# An antibody Fv against a DUF465 protein

A glutamate sits in a short loop between two helices, its negative charge flanked by two leucines on one side and a proline on the other. This loop and the neighboring helical surfaces form the site on our target, a DUF465 domain-containing protein from Paracoccaceae.

Target sequence: MSHIPHDLVDDFPAEAARIHALKEKDSQFAKLMAEYAAVNEKVFRAESLLEPTATDHEHDLRKLRLRLKDQIWAALRAA

Starting Fv: VH: QVQLQQPGAELVKPGASVKLSCKASGYRFILFAMNWVKQRPGQGLEWIGNIYPVSGRTNYNEKFKRKATLTVDTSSSTAYMQLSSLTSDDSAVYYCVRLAEPSDPDDYWGQGTLVTVSA VL: DIVMTQAAPSVSVTPGESVSISCRSSKSLLLPNGGNALYWFLQRPGQSPQLLIYRASNRYSGVPDRFSGSGSGTAFTLRISRVEAEDVGVYYCLQGRQLPLTFGAGTKLELK

Predicted complex (target, then binder):
């Protein structure tokens, strides 16, 4: 099974240990991580099957993924 | 367990409006389109339209564009369809549906709401 | 709009035998990746429709292997082998290739 791109470790490799630690101790951060993972999987599935009738929806999902990524980064900086 | 919960019946008068609800649970509501389908008694299925909760974007079958209005409340994971200027032709069962798509085969139907338009 | 045609409004079958239900589309349902955006549903009396076959030939989770889908482009077939009493109902095809989404008029399966 191929790796799903845009895993947070791919984007924040230096922060992998901090992400893991914060996820275990902060339930709101863990929820945010789960939301990111779900959006990322949905985007990956749509891109992999090339669904032409869902182009605007894919764009909107990518915007959500970016917003969640920014929230994750903000939470990491505040920790 | 995915569920799409709809009220069983609505009795309404001609010329009025009705707002049908569909409460989703068991999946991430914001990620998937919610579709609405009409079925008159003893007849086939008609797609009314859909809404993407992530954006509020809607698509309507032209046949229903002046009849139906689709909205969502993402905080309560609830989709709505308002039907306006009701006539006897609007008496039907209305389903909310997370329909299978090429990238996503999951398919979940509500139990349907029977709308009866009667004087 | 893509018109979906199920030419037979009904079919009758002896229990234990096989039946085929046809669906045709006015335009190709082929996706860029080579799949077909064609779906088969069964609506049993008094129930909501349920998905049987997705992307023309894939059985949905929990669907018995006596249901199979075939076809490509504009012509599709649902085959039901060893028909049982629980298979009675109306079978609909649906195209997901372009908006508006459109259903066939349905084919009612009855037992002889």
């Amino acid at each position: 099974m191929s790796h799903i791109p845009h895993d947070l470790v791919d984007d924040f490799p230096a922060e992998a240990a901090r992400i893991h630690a914060l996820k275990e101790k902060d339930s709101q951060f863990a929820k945010l991580m789960a939301e990111y993972a779900a959006v990322n999987e949905k985007v990956f599935r749509a891109e992999s099957l090339l669904e032409p009738t869902a182009t605007d929806h894919e764009h909107d999902l990518r915007k959500l993924r970016l917003r969640l990524k920014d929230q994750i980064w903000a939470a990491l900086r505040a920790a | 367990q995915v569920q799409l919960q709809q009220p069983g019946a609505e009795l309404v008068k001609p010329g009025a409006s009705v707002k049908l609800s569909c409460k989703a649970s068991g999946y991430r509501f914001i990620l998937f389109a919610m579709n609405w389908v009409k079925q008159r008694p003893g007849q086939g299925l008609e797609w009314i339209g859909n809404i993407y909760p992530v954006s509020g974007r809607t698509n309507y079958n032209e046949k229903f564009k002046r009849k139906a209005t689709l909205t969502v409340d993402t905080s309560s994971s609830t989709a709505y369809m308002q039907l306006s200027s009701l006539t006897s032709d609007d008496s039907a069962v209305y389903y909310c549906v997370r329909l299978a798509e090429p990238s996503d085969p999951d398919d979940y139907w509500g139990q349907g709401t029977l709308v009866t338009v009667s004087a | 709009d893509i018109v979906m045609t199920q030419a037979a409004p009904s079919v009758s079958v002896t229990p234990g035998e096989s039946v085929s239900i046809s669906c045709r589309s006015s335009k190709s349902l082929l996706l860029p990746n080579g799949g077909n955006a064609l779906y088969w549903f069964l609506q049993r009396p008094g129930q909501s429709p349920q998905l049987l076959i997705y992307r023309a030939s894939n059985r949905y989770s929990g669907v018995p292997d006596r249901f199979s889908g075939s076809g490509s482009g504009t012509a599709f077939t649902l085959r039901i082998s060893r028909v049982e009493a629980e298979d009675v109902g109306v079978y609909y095809c649906l195209q997901g290739r372009q908006l508006p989404l459109t259903f066939g008029a349905g084919t009612k399966l009855e037992l002889k």

The structures here are computed rather than measured, so every effect on binding is a prediction. The prefixes H: and L: mark the binder's heavy and light chains, and target residues have no prefix. Numbering runs sequentially along each chain, without an antibody numbering scheme. Each design is made from, and compared with, the best so far, called the template.

## The target loop and the helix after it

The first design puts phenylalanine in place of H:Pro102, a CDR-H3 residue that rests against the loop glutamate, Glu51. Predicted affinity is higher, and this design becomes the template. The phenylalanine lies against Leu49 and Pro52 and makes a backbone hydrogen bond to Glu51, while L:Leu31 also meets Pro52. The ring probably covers nonpolar surface beyond proline's reach, and removing proline frees a backbone NH for hydrogen bonding.

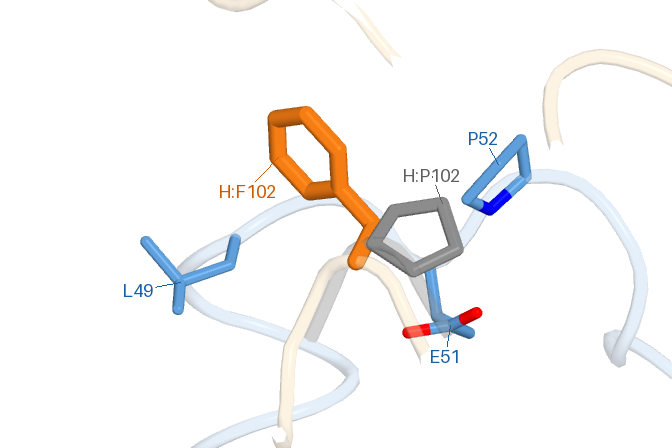
Phenylalanine (orange) in place of H:Pro102 (gray), with target residues Leu49, Glu51 and Pro52 in blue. These views use one predicted model apiece and draw its polar contacts as dashes; the text follows the consensus of the predictions, so the two can differ.

In CDR-L1, L:Asn33 hydrogen-bonds to the backbone of Leu49 and touches Leu50. With isoleucine in place of L:Asn33, predicted affinity is lower, so asparagine stays. Isoleucine contacts Leu49 but cannot form the hydrogen bond. Elsewhere, H:Tyr52 gains contact with Ala54 and H:Glu101 with Glu51, while H:Ser103 stops packing against Glu51. Even beside two leucines, a polar partner for the target's backbone seems worth more than added hydrophobic surface.

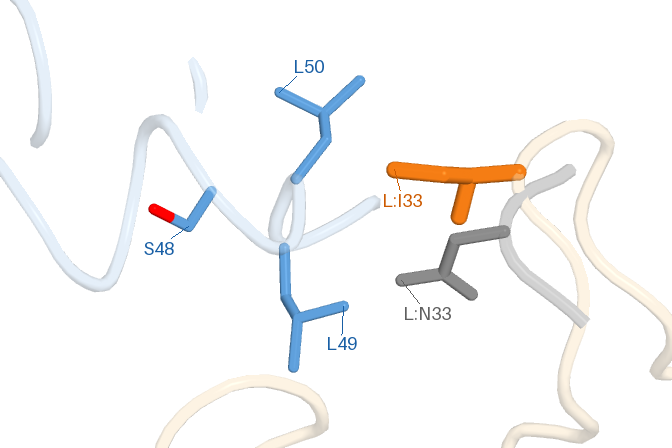
Isoleucine in place of L:Asn33, beside target residues Ser48, Leu49 and Leu50.

Next comes lysine in place of H:Arg57, a CDR-H2 residue that lies against Asp56 and Asp60 and forms a salt bridge with the latter. Predicted affinity is about the same, and the template keeps arginine. Lysine preserves the salt bridge, although the hydrogen bond from H:Ser55 to Asp60 disappears. In this template, retaining the positive charge appears to be enough.

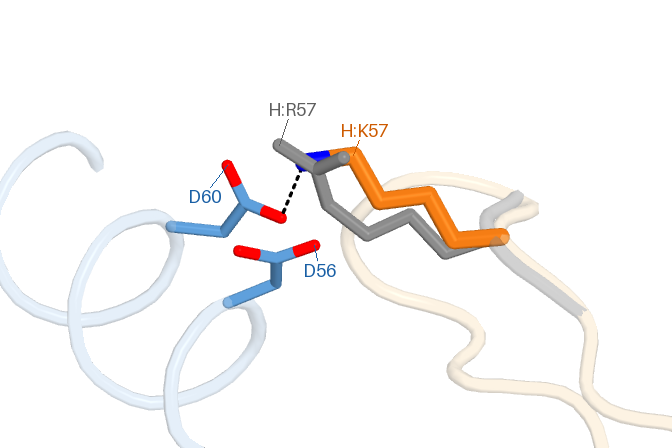
Lysine in place of H:Arg57, with target residues Asp56 and Asp60.

Back in CDR-H3, H:Ser103 nestles against Arg45, Leu49 and Glu51, hydrogen-bonding to the glutamate through both backbone and side chain. Phenylalanine in place of H:Ser103 lowers predicted affinity and is dropped. The ring reaches Leu49 and Leu50, but the bonds to Glu51 vanish, and both H:Phe102's packing and L:Asn33's hydrogen bond at Leu49 are lost. Salt bridges appear from H:Arg28 to Glu35 and from H:Asp104 to Lys42, yet do not compensate. The likely problem is a bulky group displacing well-placed neighbors while giving up serine's own bonds.

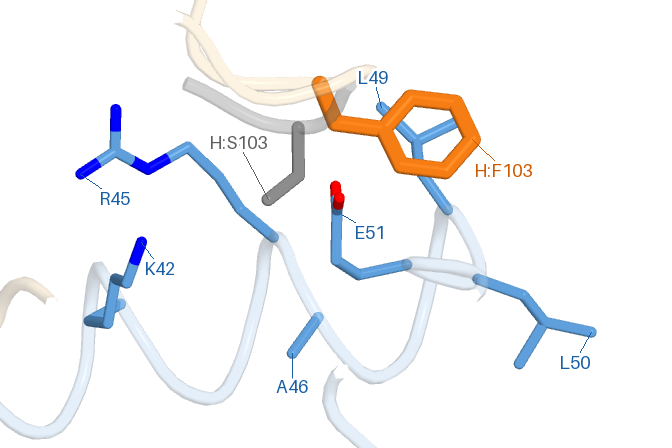
Phenylalanine in place of H:Ser103, among target residues Lys42, Arg45, Ala46, Leu49, Leu50 and Glu51.

## Around His57 and Thr53

The next swap is glutamate in place of H:Ala33, a CDR-H1 residue with no consistent target contact. The design has higher predicted affinity and takes over as the template. The longer side chain reaches His57, and H:Tyr52 gains contact with Asp56. Meanwhile, H:Leu31 loses its backbone hydrogen bond to His57, and H:Ser103 its packing against Glu51. A carboxylate is a plausible neighbor for histidine, but with contacts both gained and lost, the cause is uncertain.

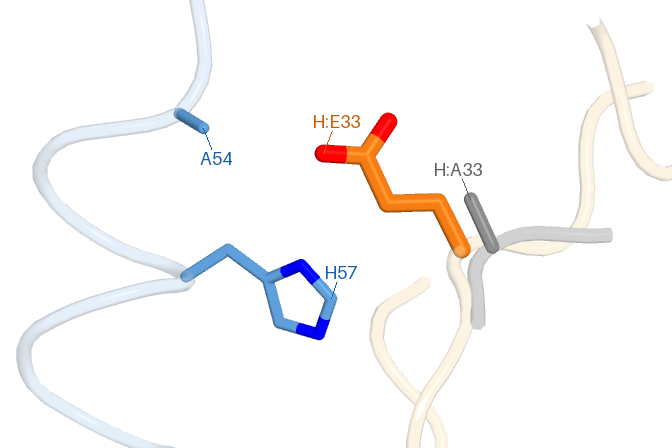
Glutamate in place of H:Ala33, near target residues Ala54 and His57.

Two CDR-L3 swaps arrive together: asparagine in place of L:Arg97 and arginine in place of L:Leu101. The old arginine only grazes Pro52 and Thr53, and the leucine just brushes Thr53. Predicted affinity is higher, so both swaps enter the template. L:Asn97 remains marginal, whereas L:Arg101 hydrogen-bonds to Thr53; H:Glu33 loses its contact with His57. The new bond is an appealing explanation, but this design cannot divide the credit between the swaps.

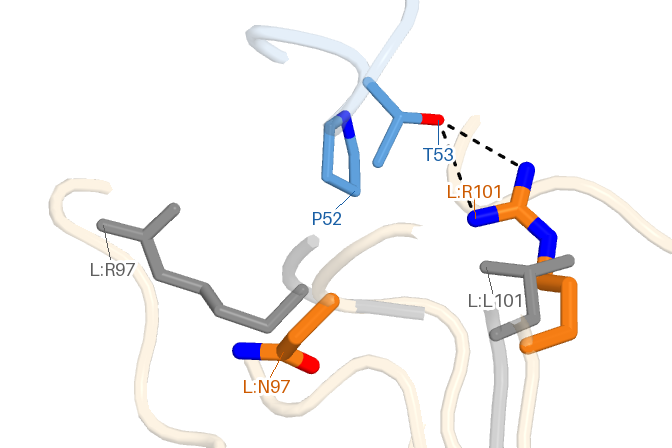
Asparagine in place of L:Arg97 and arginine in place of L:Leu101, with target residues Pro52 and Thr53.

## Along the two helices

On the helix before the loop, Lys42 lies against H:Phe32 of CDR-H1. Leucine in place of H:Phe32 gives lower predicted affinity, and phenylalanine is retained. Leucine still touches Lys42, so the contacts do not explain the difference. Perhaps a flat aromatic face suits lysine's long chain and charged tip better than a branched aliphatic group does.

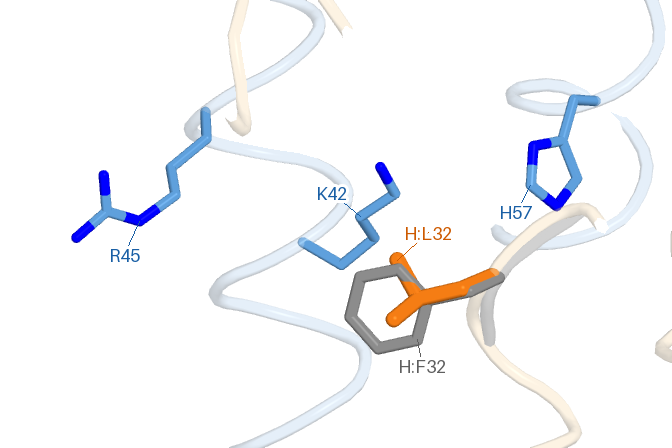
Leucine in place of H:Phe32, with target residues Lys42, Arg45 and His57.

At the other helix, a design tests glycine in place of H:Arg57, which now touches Asp56 and keeps its salt bridge to Asp60. Predicted affinity is far lower, leaving the template unchanged. Glycine makes no lasting contact with the target. Removing a positive charge from this acidic patch is the likely cost, and a more flexible CDR-H2 may add to it.

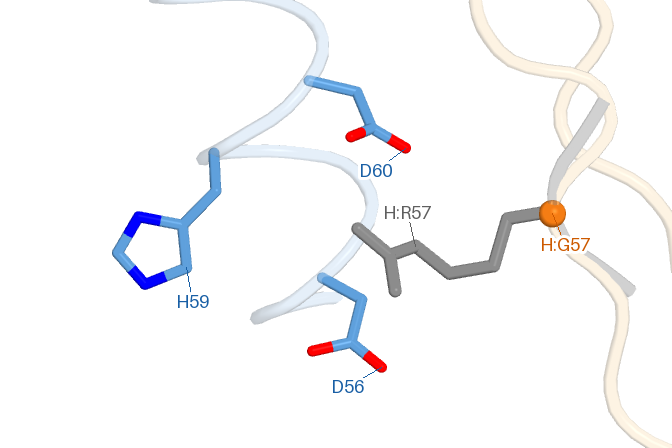
Glycine in place of H:Arg57, opposite target residues Asp56, His59 and Asp60.

Nearby in CDR-H2, H:Val54 fits against Asp60, Leu61 and Leu64. For phenylalanine in place of H:Val54, predicted affinity comes out lower, so valine stays. The ring keeps Asp60 and Leu64 and extends to Lys63 and Arg67, but loses Leu61. It may be too large for valine's niche, trading a snug hydrophobic fit for a looser one among charged side chains. Touching more of the target need not help.

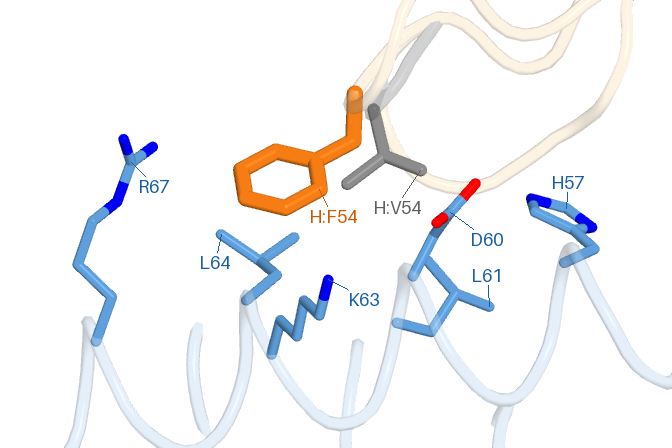
Phenylalanine in place of H:Val54, with target residues His57, Asp60, Leu61, Lys63, Leu64 and Arg67.

## The loop and the helix before it

In CDR-L3, the next design has threonine in place of L:Arg101, the hydrogen-bond partner of Thr53. Predicted affinity is much lower, and the swap is discarded. Threonine has no stable contact with the target; it can form hydrogen bonds but is probably too short to make this one. Because L:Asn97 is unchanged, this comparison shows that the arginine itself matters to the prediction, while leaving asparagine's contribution open.

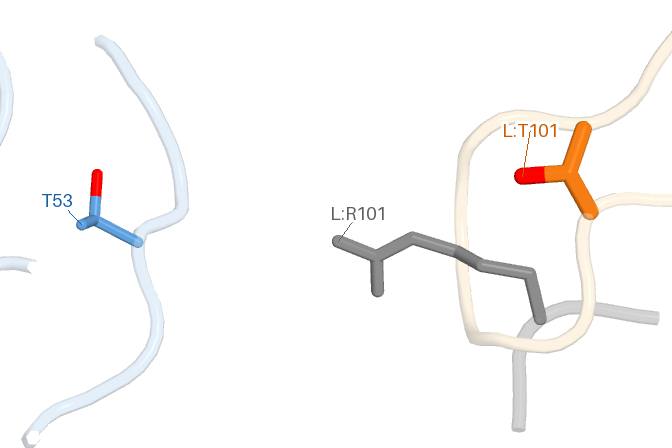
Threonine in place of L:Arg101, with target residue Thr53.

H:Asp104 of CDR-H3 only skims Arg45 and Glu51. Asparagine in place of H:Asp104 leaves predicted affinity essentially unchanged and is not carried forward. The amide retains a faint contact with Arg45. This position seems too peripheral for the loss of its charge to matter much.

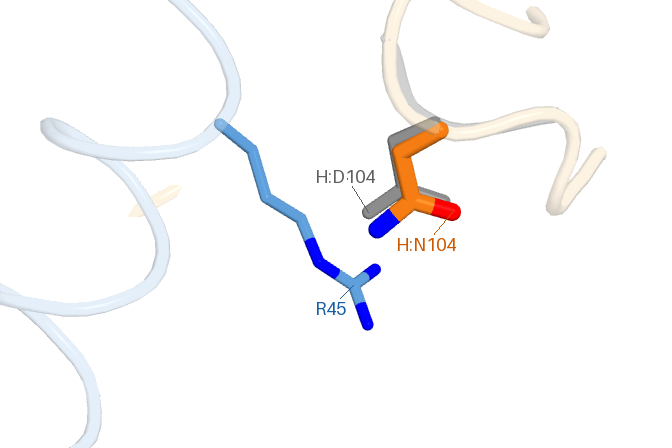
Asparagine in place of H:Asp104, near target residue Arg45.

Another CDR-H3 design puts tyrosine in place of H:Phe102, which covers Leu49 and Pro52 and bonds through its backbone to Glu51. There is little change in predicted affinity, and the template keeps phenylalanine. Tyrosine reproduces all these contacts, suggesting that the ring and backbone do the work while the hydroxyl is simply tolerated.

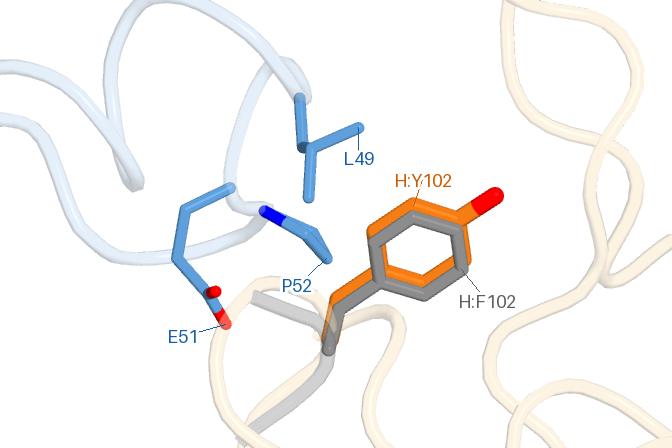
Tyrosine in place of H:Phe102, with target residues Leu49, Glu51 and Pro52.

In CDR-H1, the next swap is tyrosine in place of H:Phe32, the ring against Lys42. Predicted affinity holds about level, so the template stands. Tyrosine also rests on Lys42. Taken with the leucine result, this points to a preference for an aromatic ring, with or without a hydroxyl.

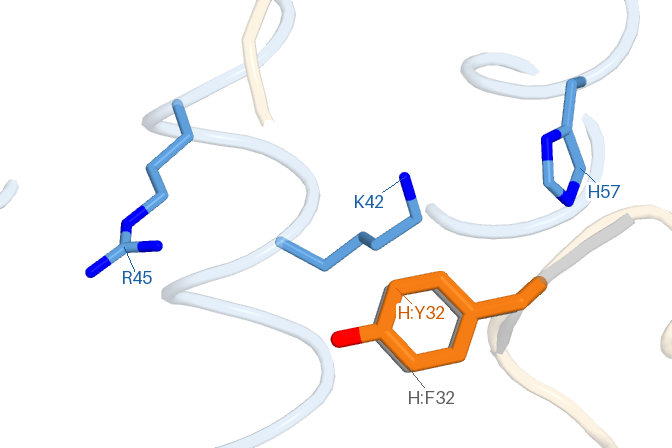
Tyrosine in place of H:Phe32, with target residues Lys42, Arg45 and His57.

## The acidic patch at Asp56 and Asp60

Returning to CDR-H2, a design carries valine in place of H:Arg57, the neighbor of Asp56 and salt-bridge partner of Asp60. Its predicted affinity is far lower, and it is set aside. This variant cannot be placed on the target reliably, so its contacts are unknown. As with glycine, the absence of a long, positively charged side chain is a plausible cause.

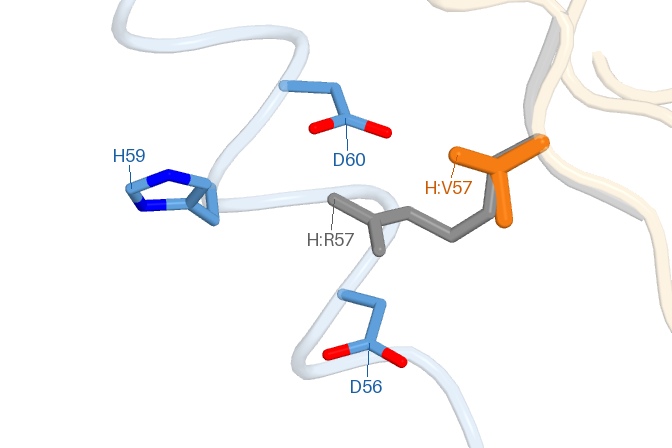
Valine in place of H:Arg57, overlaid on the template's pose, with target residues Asp56, His59 and Asp60.

Lysine in place of H:Arg57 is then tried again, now in a template containing H:Glu33, L:Asn97 and L:Arg101, where the arginine still touches Asp56 and pairs with Asp60. This time predicted affinity is lower, and arginine remains. Lysine keeps the salt bridge, but both this position and H:Tyr52 lose contact with Asp56, while H:Leu31 regains its backbone hydrogen bond to His57. The earlier template had no contact between H:Tyr52 and Asp56 to lose, which may be why the same swap is neutral there.

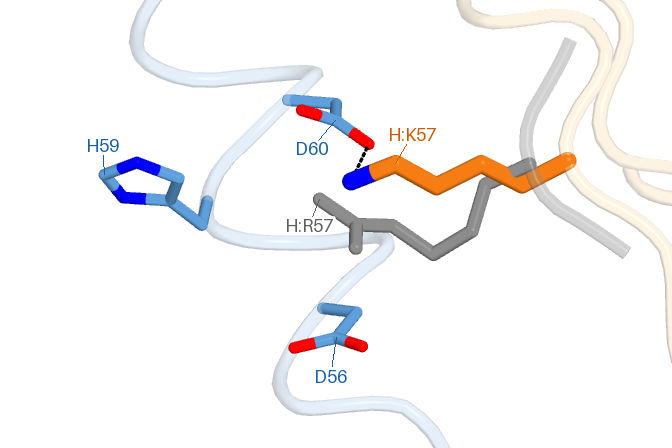
Lysine in place of H:Arg57, with target residues Asp56, His59 and Asp60.

## The whole interface

The best design combines H:Glu33, H:Phe102, L:Asn97 and L:Arg101. Its predicted affinity is far higher than that of the starting Fv, and its interface is modeled with confidence.

Final Fv: VH: QVQLQQPGAELVKPGASVKLSCKASGYRFILFEMNWVKQRPGQGLEWIGNIYPVSGRTNYNEKFKRKATLTVDTSSSTAYMQLSSLTSDDSAVYYCVRLAEFSDPDDYWGQGTLVTVSA VL: DIVMTQAAPSVSVTPGESVSISCRSSKSLLLPNGGNALYWFLQRPGQSPQLLIYRASNRYSGVPDRFSGSGSGTAFTLRISRVEAEDVGVYYCLQGNQLPRTFGAGTKLELK

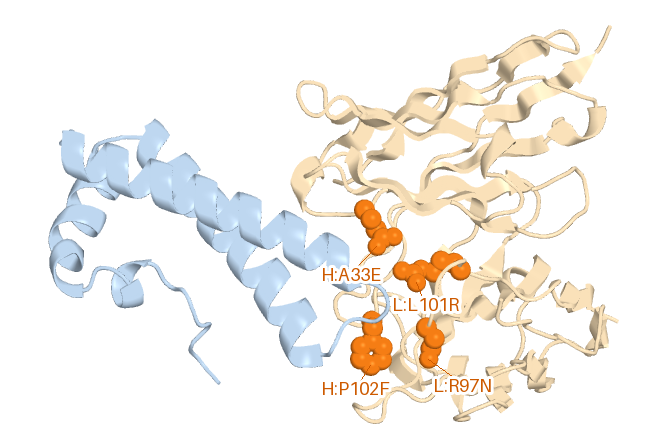
The final complex, with the target in pale blue, the binder in pale orange and side chains that differ from the start as orange spheres.

At the target loop, the predictions favor nonpolar cover combined with well-placed hydrogen bonds. That means phenylalanine or tyrosine at H:102 over Leu49 and Pro52, the small H:Ser103 bonding to Glu51, L:Asn33 meeting the Leu49 backbone, and the long L:Arg101 reaching Thr53.

On the helices, they favor an aromatic ring at H:32 against Lys42, the compact H:Val54 beside Leu61 and Leu64, and a positive charge at H:57 facing Asp60, with arginine more dependable than lysine. Glutamate is preferred to alanine at H:33, although the final contacts do not show why.

The swaps to avoid, by these predictions, are those that put bulky rings at H:54 or H:103, replace the ring at H:32 with leucine, trade the hydrogen bond at L:33 for hydrophobic contact, or exchange H:Arg57 or L:Arg101 for a short, uncharged residue.